Q: What is the target, and where is its site?

A: It is a bacterial protein annotated as an acetyltransferase, possibly just one domain. The site is largely helical, with several acidic side chains and a loop bearing leucine and cysteine. All structures and binding effects here come from computational prediction, not from experiments.

Q: The target sequence is: MNNTKVAETIRLACLEAALEAYENAGISGLCAEGRWECAVQAIRDLNLESILSTPDSAHKDKSDISN

The starting binder, an antibody Fv, is: VH: QVQLPESGPRLVKPSETLSLTCSVSGESVSNVYSVWTWIRQHPGKGLEWIGNIAADDSTDYSPSLKTRLTISIDTSKNQFYLRLNSATAADTAVYYCARYVVRFSPGKPPPYGMDVWGQGTTVTVSS VL: DIVMTQSPLSLPVTPGEPASISCRSSQSVVSRNGLIWLDWYLQKPGQSPQLLIYLASNRFSGVPDRFSGSGSGTYFTLKISRVEAEDVGVYYCMQLLVVPRTFGQGTKVEIK

Co-folded model of the target and the binder:
Amino acid sequence: MNNTKVAETIRLACLEAALEAYENAGISGLCAEGRWECAVQAIRDLNLESILSTPDSAHKDKSDISN
Amino acid sequence: QVQLPESGPRLVKPSETLSLTCSVSGESVSNVYSVWTWIRQHPGKGLEWIGNIAADDSTDYSPSLKTRLTISIDTSKNQFYLRLNSATAADTAVYYCARYVVRFSPGKPPPYGMDVWGQGTTVTVSS
Amino acid sequence: DIVMTQSPLSLPVTPGEPASISCRSSQSVVSRNGLIWLDWYLQKPGQSPQLLIYLASNRFSGVPDRFSGSGSGTYFTLKISRVEAEDVGVYYCMQLLVVPRTFGQGTKVEIK
């Protein structure tokens, strides 16, 4: 496995987990500190073995839909 | 464990201010994972969301009540409050406080929802 | 405002039979990341509401597995596989995607 590809996979998973947790906390009405804590905790709670044993398309190919 | 008793006057005269207290025990009102919420229920009717307040005093208010509504926290007393100015008979209801809590666990959806409610307090607005 | 419409408004049941309650939203209650911001609450006679289902399909802690929630977009269902006497009360769906948070008008479940 290419080390750069592994590193990118992990970075994308961390970003996605943090951004989703922050957004969900915001929809819920939490304060900024609470949103931050949720985002950090989402990164801490990632299962890295599960992420690395999943094919590359698992985290990345959300082609398109943004609203 | 966490309890949210509501208190305040049961009778409010029209044009006066409706004021209620939610006393929080078992948790700090400063908990950054919690959103402190007021809900009411008119006689014989369904539930109506009034508003909520987070640990940094940020609030969301029902647009229909917003011009008369203030929700606030007092961390030293571990309480949060509902204040509704210019009361009318249409404000007669049972008022509930509730905790909306967000926690994340890996591989599980976080529990979102109002998981703890007070017992409710009836407020009548009448001359 | 997102309007939540429940059906039926009154649901007489015989204990042991299944029950199904629907909730329809005037707009999608799904956020961009795919979460479905729809809760179900039960208010038993003389009691405060209690959480049953959060995020459309997740049973809250202590809720019996005879309760299940499903749906997506704008149409949601709460099912009780075998109604028991303690299940009587008024069931509310609630959306939490946008302010104001809004409830359905309630479905009263009672023993016939």

How are residues named?

A: H: marks the heavy chain and L: the light; unprefixed residues are the target's. Numbering is sequential along each chain. Every round modifies the incumbent, the best design so far.

Q: Do H:V35S and L:N33R make a better or a worse binder?

A: Neither; it is predicted to stay comparable. H:Ser35 gives up valine's contact with Leu30 but hydrogen-bonds to the Ser28 backbone. L:Arg33 trades a hydrogen bond to Asn24 for a salt bridge with Glu23. The starting design stays.

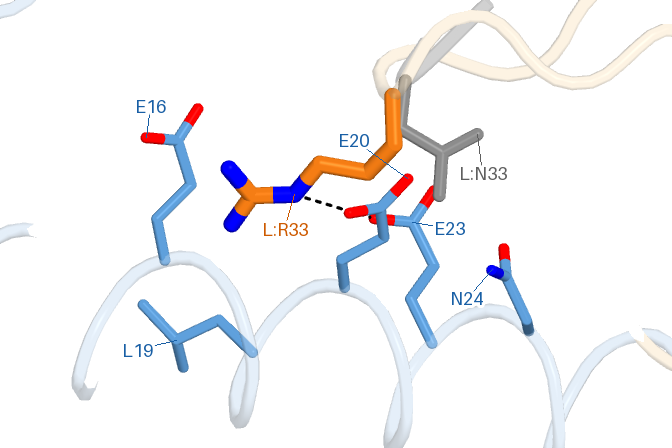
L:N33R near Glu20, Glu23 and Asn24, with the old side chain gray, the new orange and target residues blue. In every panel, a dashed line is a polar contact in that particular model; the text counts only contacts that most of the models share.

Q: Good or bad for binding: H:P106R with L:L35I?

A: Neither, by prediction. H:Arg106 only grazes Asp45, as proline does, and L:Ile35 sits more loosely against Asn24 than leucine.

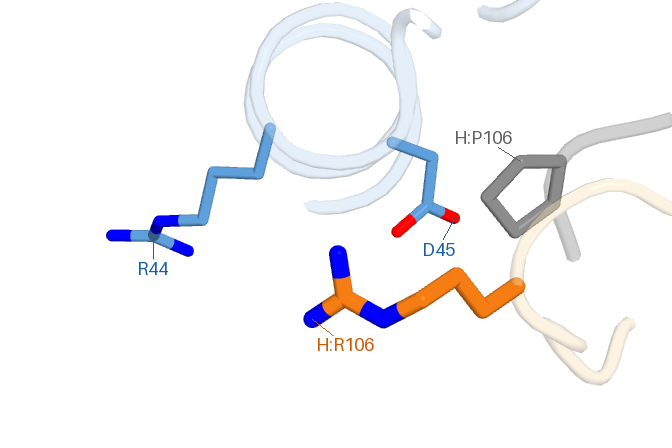
H:P106R beside Arg44 and Asp45.

Q: Should I expect H:Y33F, H:D56K and H:S58K to change binding?

A: Yes, for the better in the model, and all three carry forward. H:Phe33 keeps tyrosine's seat on Glu37 and Cys38. H:Lys56 still meets Cys31 and adds a salt bridge to Glu33, while H:Lys58 newly reaches Cys31. Replacing negative charge with positive plausibly suits this acidic surface, though no substitution is isolated.

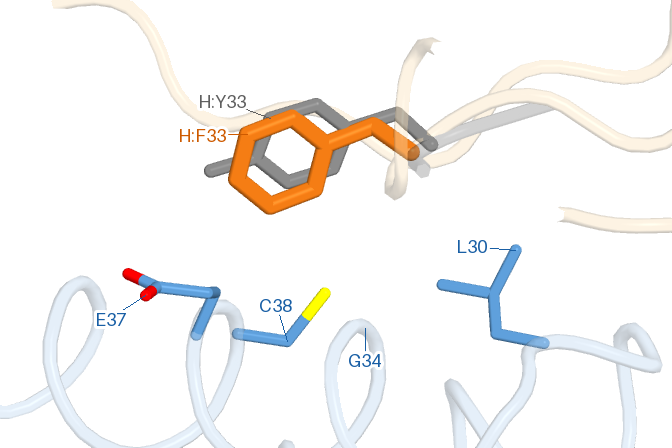
H:Y33F among Leu30, Gly34, Glu37 and Cys38.

Q: Does a variant with L:S31G, L:N33R and L:W37G outperform the incumbent?

A: No, they are predicted to perform alike. L:Gly31 barely reaches the target, and L:Arg33 lies along Leu19, Glu20 and Glu23. Removing L:Trp37 sacrifices its contacts with Asn24 and Ile27, but L:Leu35 takes them up, perhaps compensating.

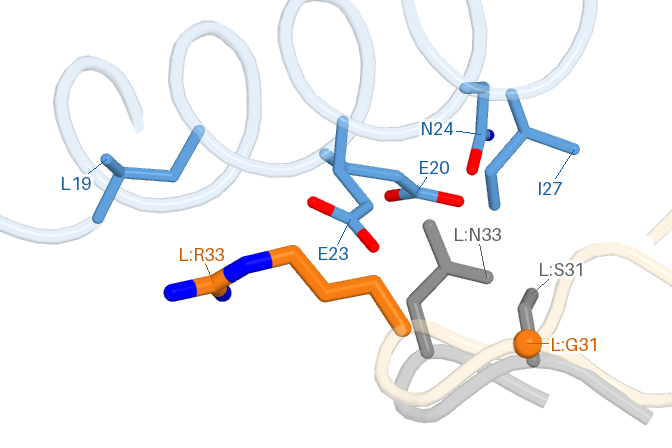
L:N33R and L:S31G near Glu20, Glu23 and Ile27.

Q: Better or worse with H:K56M, L:R32Y and L:N33K?

A: Comparable, as modelled. H:Met56 keeps Cys31 but loses the Glu33 salt bridge, which therefore looks dispensable here. L:Tyr32 settles against Glu23, and L:Lys33 retains Glu20 without the hydrogen bond to Asn24.

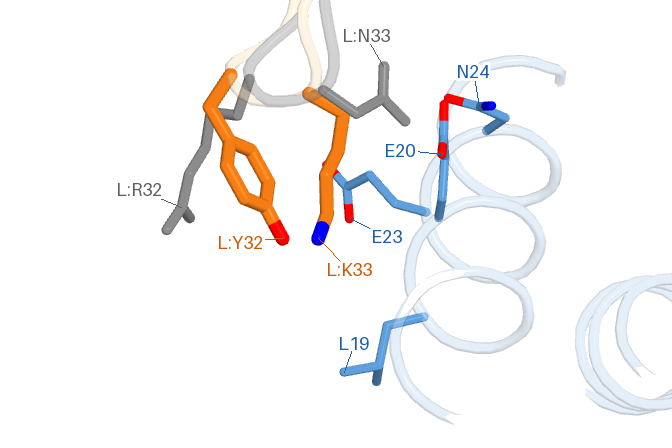
L:N33K and L:R32Y near Glu20 and Glu23.

Q: Are H:A54S, L:L35R and L:L97E good or bad for binding?

A: The prediction is neither. H:Ser54 adds hydrogen bonds to the backbone of Gly29 and Cys31, and L:Arg35 pairs with Glu20. L:Glu97 largely loses leucine's nonpolar contact with Ile27, possibly offsetting those gains.

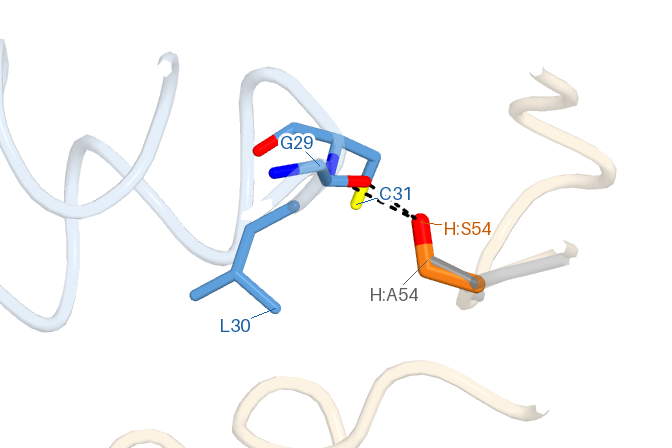
H:A54S beside Gly29, Leu30 and Cys31.

Q: Will H:A55M, H:Y100F and L:L35G leave binding intact?

A: Intact, the model says. H:Phe100 rests on Ser28 like tyrosine, so the hydroxyl seems unnecessary. H:Met55 still only brushes Cys31, and L:Gly35 drops a marginal contact with Asn24.

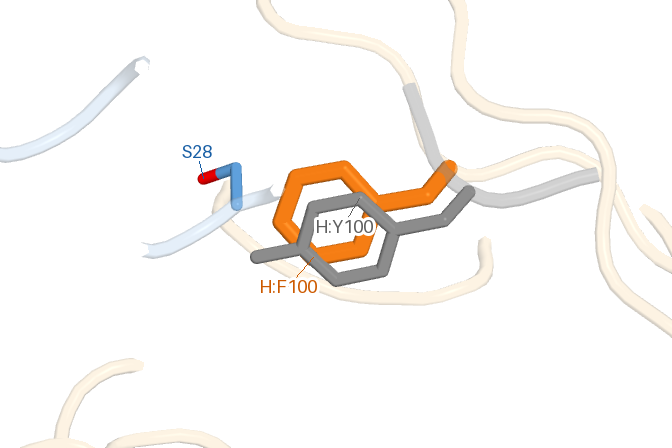
H:Y100F beside Ser28.

Q: Do H:V102M, L:N33K and L:L35N beat the incumbent?

A: No, the computed result is a tie. H:Met102 extends valine's contacts with Leu30 and Cys38 to Asn24 and Ala25. L:Lys33 spreads from Leu19 to Glu23, and L:Asn35 hydrogen-bonds to Glu20 and Asn24. The contacts do not explain why this richer interface brings no gain.

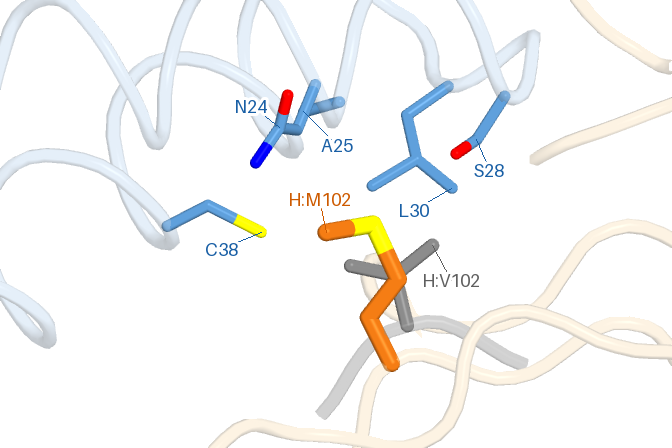
H:V102M among Asn24, Ala25, Leu30 and Cys38.

Q: Is the binder better or worse with H:F33K, H:V102S and L:R32F?

A: Far worse, by prediction, with no reliable bound arrangement to inspect. In the incumbent, L:Arg32 is peripheral, whereas H:Phe33 and H:Val102 both meet Cys38. Turning that nonpolar pair polar is a plausible cause, but unproven.

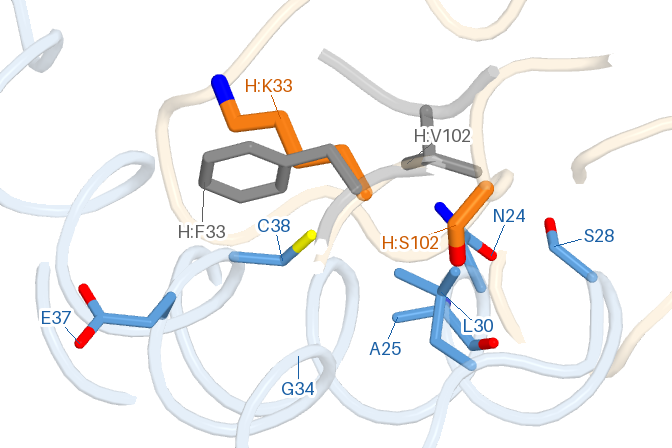
H:V102S and H:F33K laid onto the earlier design's pose, near Leu30, Glu37 and Cys38.

Q: Good or bad: H:F33W with L:R101L?

A: Very bad for predicted binding. H:Trp33 leaves Glu37 and Cys38 and only skims Leu30, while L:Leu101 cannot make arginine's hydrogen bond to the Ile27 backbone. H:Val35 and H:Phe104 also lose contacts. The bulkier ring, the missing bond or both may be responsible.

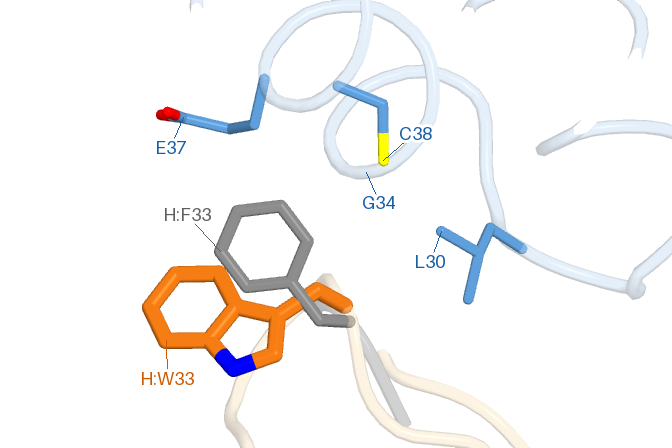
H:F33W with Leu30, Glu37 and Cys38.

Q: Should H:F104L and L:S31R change binding?

A: They are expected to leave it intact. H:Leu104 covers Cys38 and Gln41 as phenylalanine does, suggesting that a nonpolar side chain suffices. L:Arg31 turns faint contacts into a Glu23 salt bridge and contact with Ile27, without net benefit.

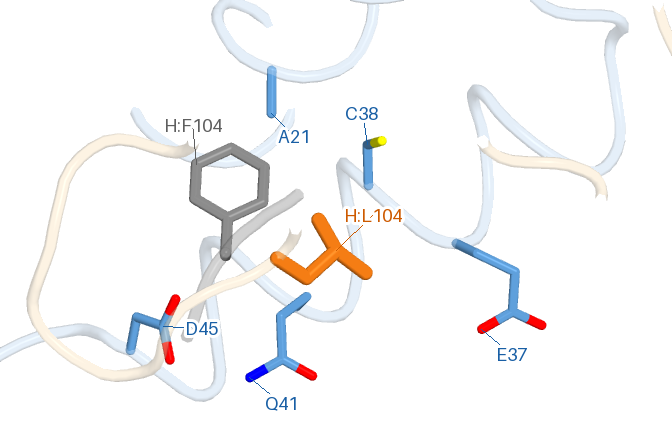
H:F104L near Cys38 and Gln41.

Q: Does adding H:A55S, H:Y100K and L:W37Y outperform the incumbent?

A: No, they come out alike in the model. H:Ser55 remains marginal at Cys31, and H:Lys100 keeps the Ser28 contact without a ring. L:Tyr37 stays on Ile27 and hydrogen-bonds to Asn24.

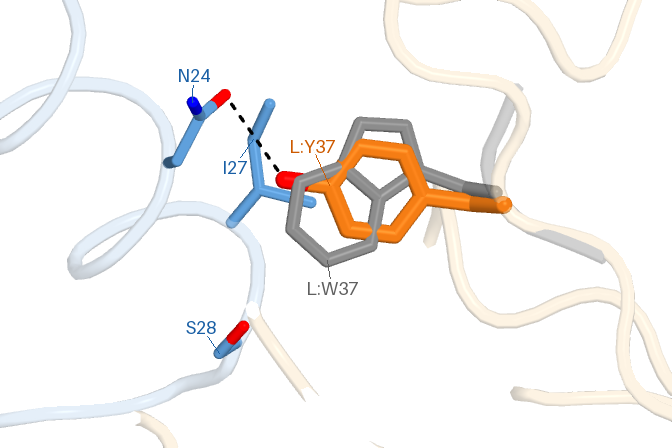
L:W37Y beside Asn24, Ile27 and Ser28.

Q: Do H:V32S and L:S31M give a better or a worse binder?

A: A much worse one is predicted. H:Ser32 exchanges valine's fit against Glu33, Gly34 and Glu37 for a hydrogen bond to Glu37. L:Met31 gains firmer contact with Glu23 and Ile27, while L:Asn33 loses Glu20. Since that light-chain position tolerates glycine and arginine, losing valine is the likelier cause.

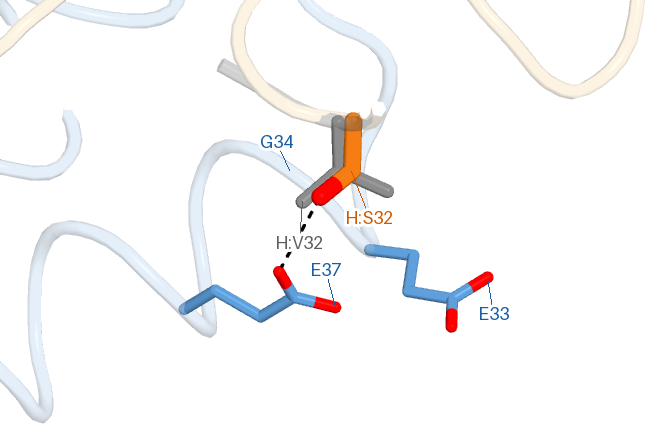
H:V32S beside Glu33, Gly34 and Glu37.

Q: Are H:D60N and L:S31G good or bad?

A: Neither, as computed. They remove only faint contacts, H:Asp60 with Gly29 and L:Ser31 with Glu23, Asn24 and Ile27.

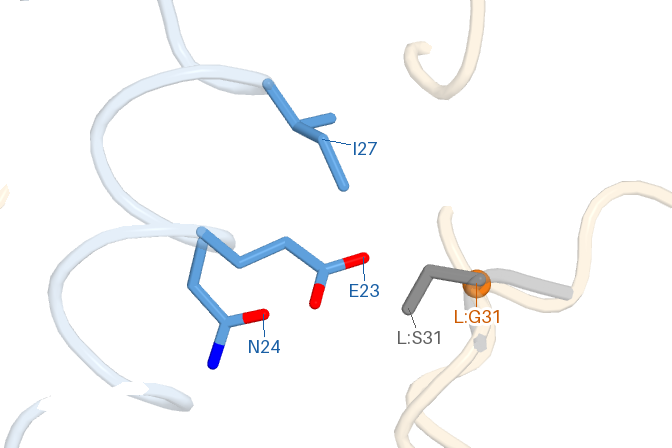
L:S31G near Glu23, Asn24 and Ile27.

Q: Should I expect H:P109K and H:G113L to alter binding?

A: Yes, predicted binding improves, and both join the incumbent. H:Lys109 forms a salt bridge with Glu20, where proline has no lasting contact; H:Leu113, like glycine, stays off the target. Hydrogen bonds also appear between the H:Gly107 and Asp45 backbones, from H:Tyr112 to Asn24, and from L:Asn33 to Glu23, though H:Val102 leaves Leu30. Either substitution might be reshaping this third heavy-chain loop.

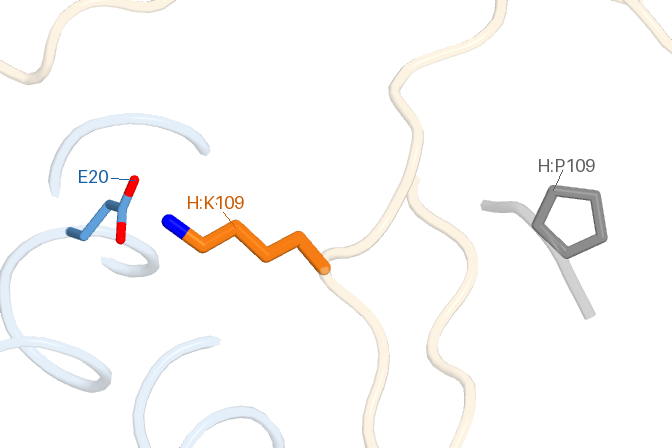
H:P109K beside Glu20, with the old binder laid onto the new pose.

Q: Does a variant with H:S34P and H:G107D outperform this incumbent?

A: No, it is predicted to underperform. H:Pro34 loses a faint touch on Leu30, and H:Asp107 loses the backbone bond to Asp45. The H:Lys109 salt bridge and the new bonds from H:Tyr112 and L:Asn33 vanish too. Aspartate may be repelled or may bend the loop differently, although the proline could contribute.

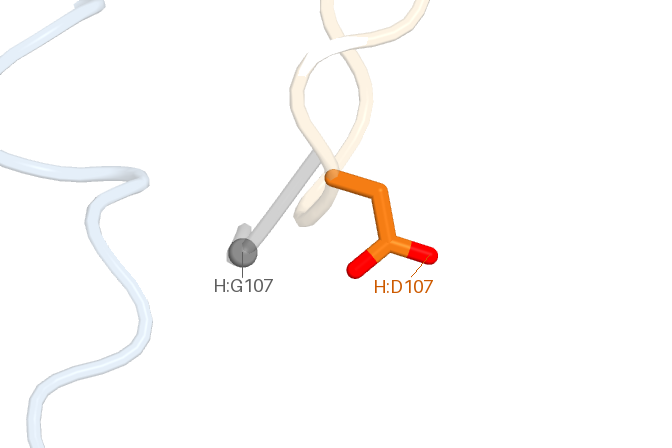
H:G107D, with the old binder laid onto the new pose and no target residue close enough to draw.

Q: Better or worse with H:A54F and H:F104Q?

A: Far worse, in the model. H:Phe54 extends from Leu30 to Cys31 and Gly34, perhaps crowding a spot that accepts alanine or serine. H:Gln104 keeps Gln41 but loses Cys38, which phenylalanine and leucine both cover.

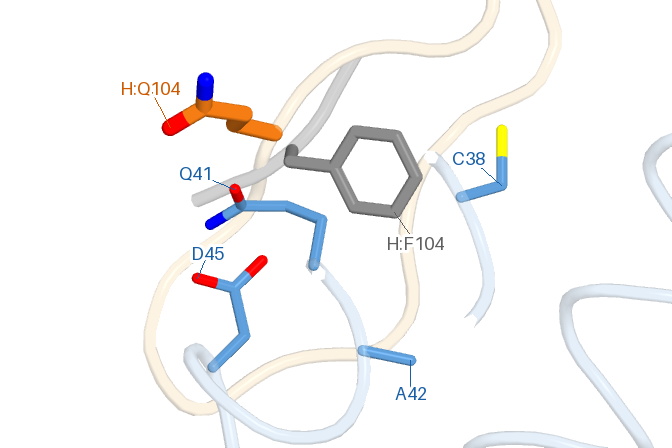
H:F104Q near Cys38 and Gln41.

Q: Good or bad for binding: H:F104H, H:Y112L and L:R101V?

A: Very bad, by prediction. H:Leu112 loses tyrosine's contact and hydrogen bond with Asn24, and L:Val101 loses the bond to the Ile27 backbone. H:His104 retains Cys38 and Gln41 but is more polar. Any of these could matter.

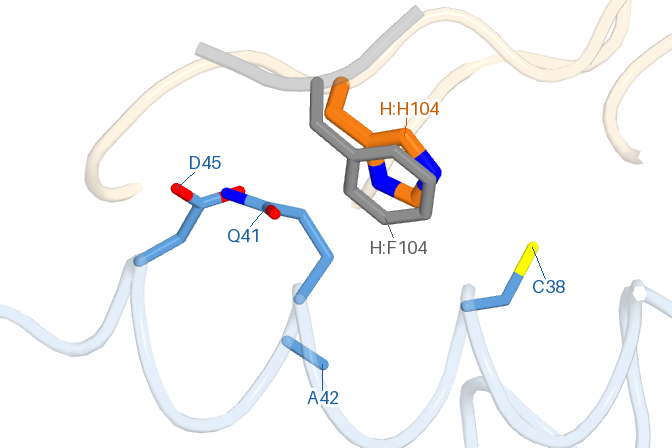
H:F104H near Cys38 and Gln41.

Q: Which design is best overall?

A: The one combining H:Y33F, H:D56K, H:S58K, H:P109K and H:G113L. It is predicted to bind better than the start, with a confidently modelled interface.

Its sequence is: VH: QVQLPESGPRLVKPSETLSLTCSVSGESVSNVFSVWTWIRQHPGKGLEWIGNIAAKDKTDYSPSLKTRLTISIDTSKNQFYLRLNSATAADTAVYYCARYVVRFSPGKKPPYLMDVWGQGTTVTVSS VL: DIVMTQSPLSLPVTPGEPASISCRSSQSVVSRNGLIWLDWYLQKPGQSPQLLIYLASNRFSGVPDRFSGSGSGTYFTLKISRVEAEDVGVYYCMQLLVVPRTFGQGTKVEIK

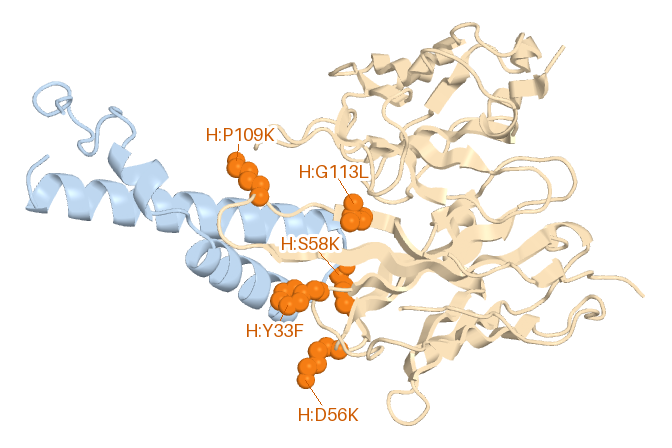
The final complex, with the target pale blue, the binder pale orange and side chains that differ from the start as orange spheres.

Q: What does this target want from a binder?

A: The predictions favor nonpolar cover on the helix running from Glu33 to Gln41: valine at H:32, phenylalanine or tyrosine at H:33, valine or methionine at H:102, and phenylalanine or leucine at H:104. They also favor keeping L:Arg101 on the Ile27 backbone, H:Tyr112 on Asn24 and H:Gly107 by Asp45.

Lysines near Glu33 and Glu20 accompany the predicted gains, but extra salt bridges from the first light-chain loop bring no net improvement. That loop and H:100 tolerate varied side chains.

The predictions argue against polar replacements in the nonpolar patch, tryptophan at H:33, bulk at H:54, aspartate at H:107 and nonpolar residues at L:101. Because the substitutions come in groups, each individual preference remains an inference.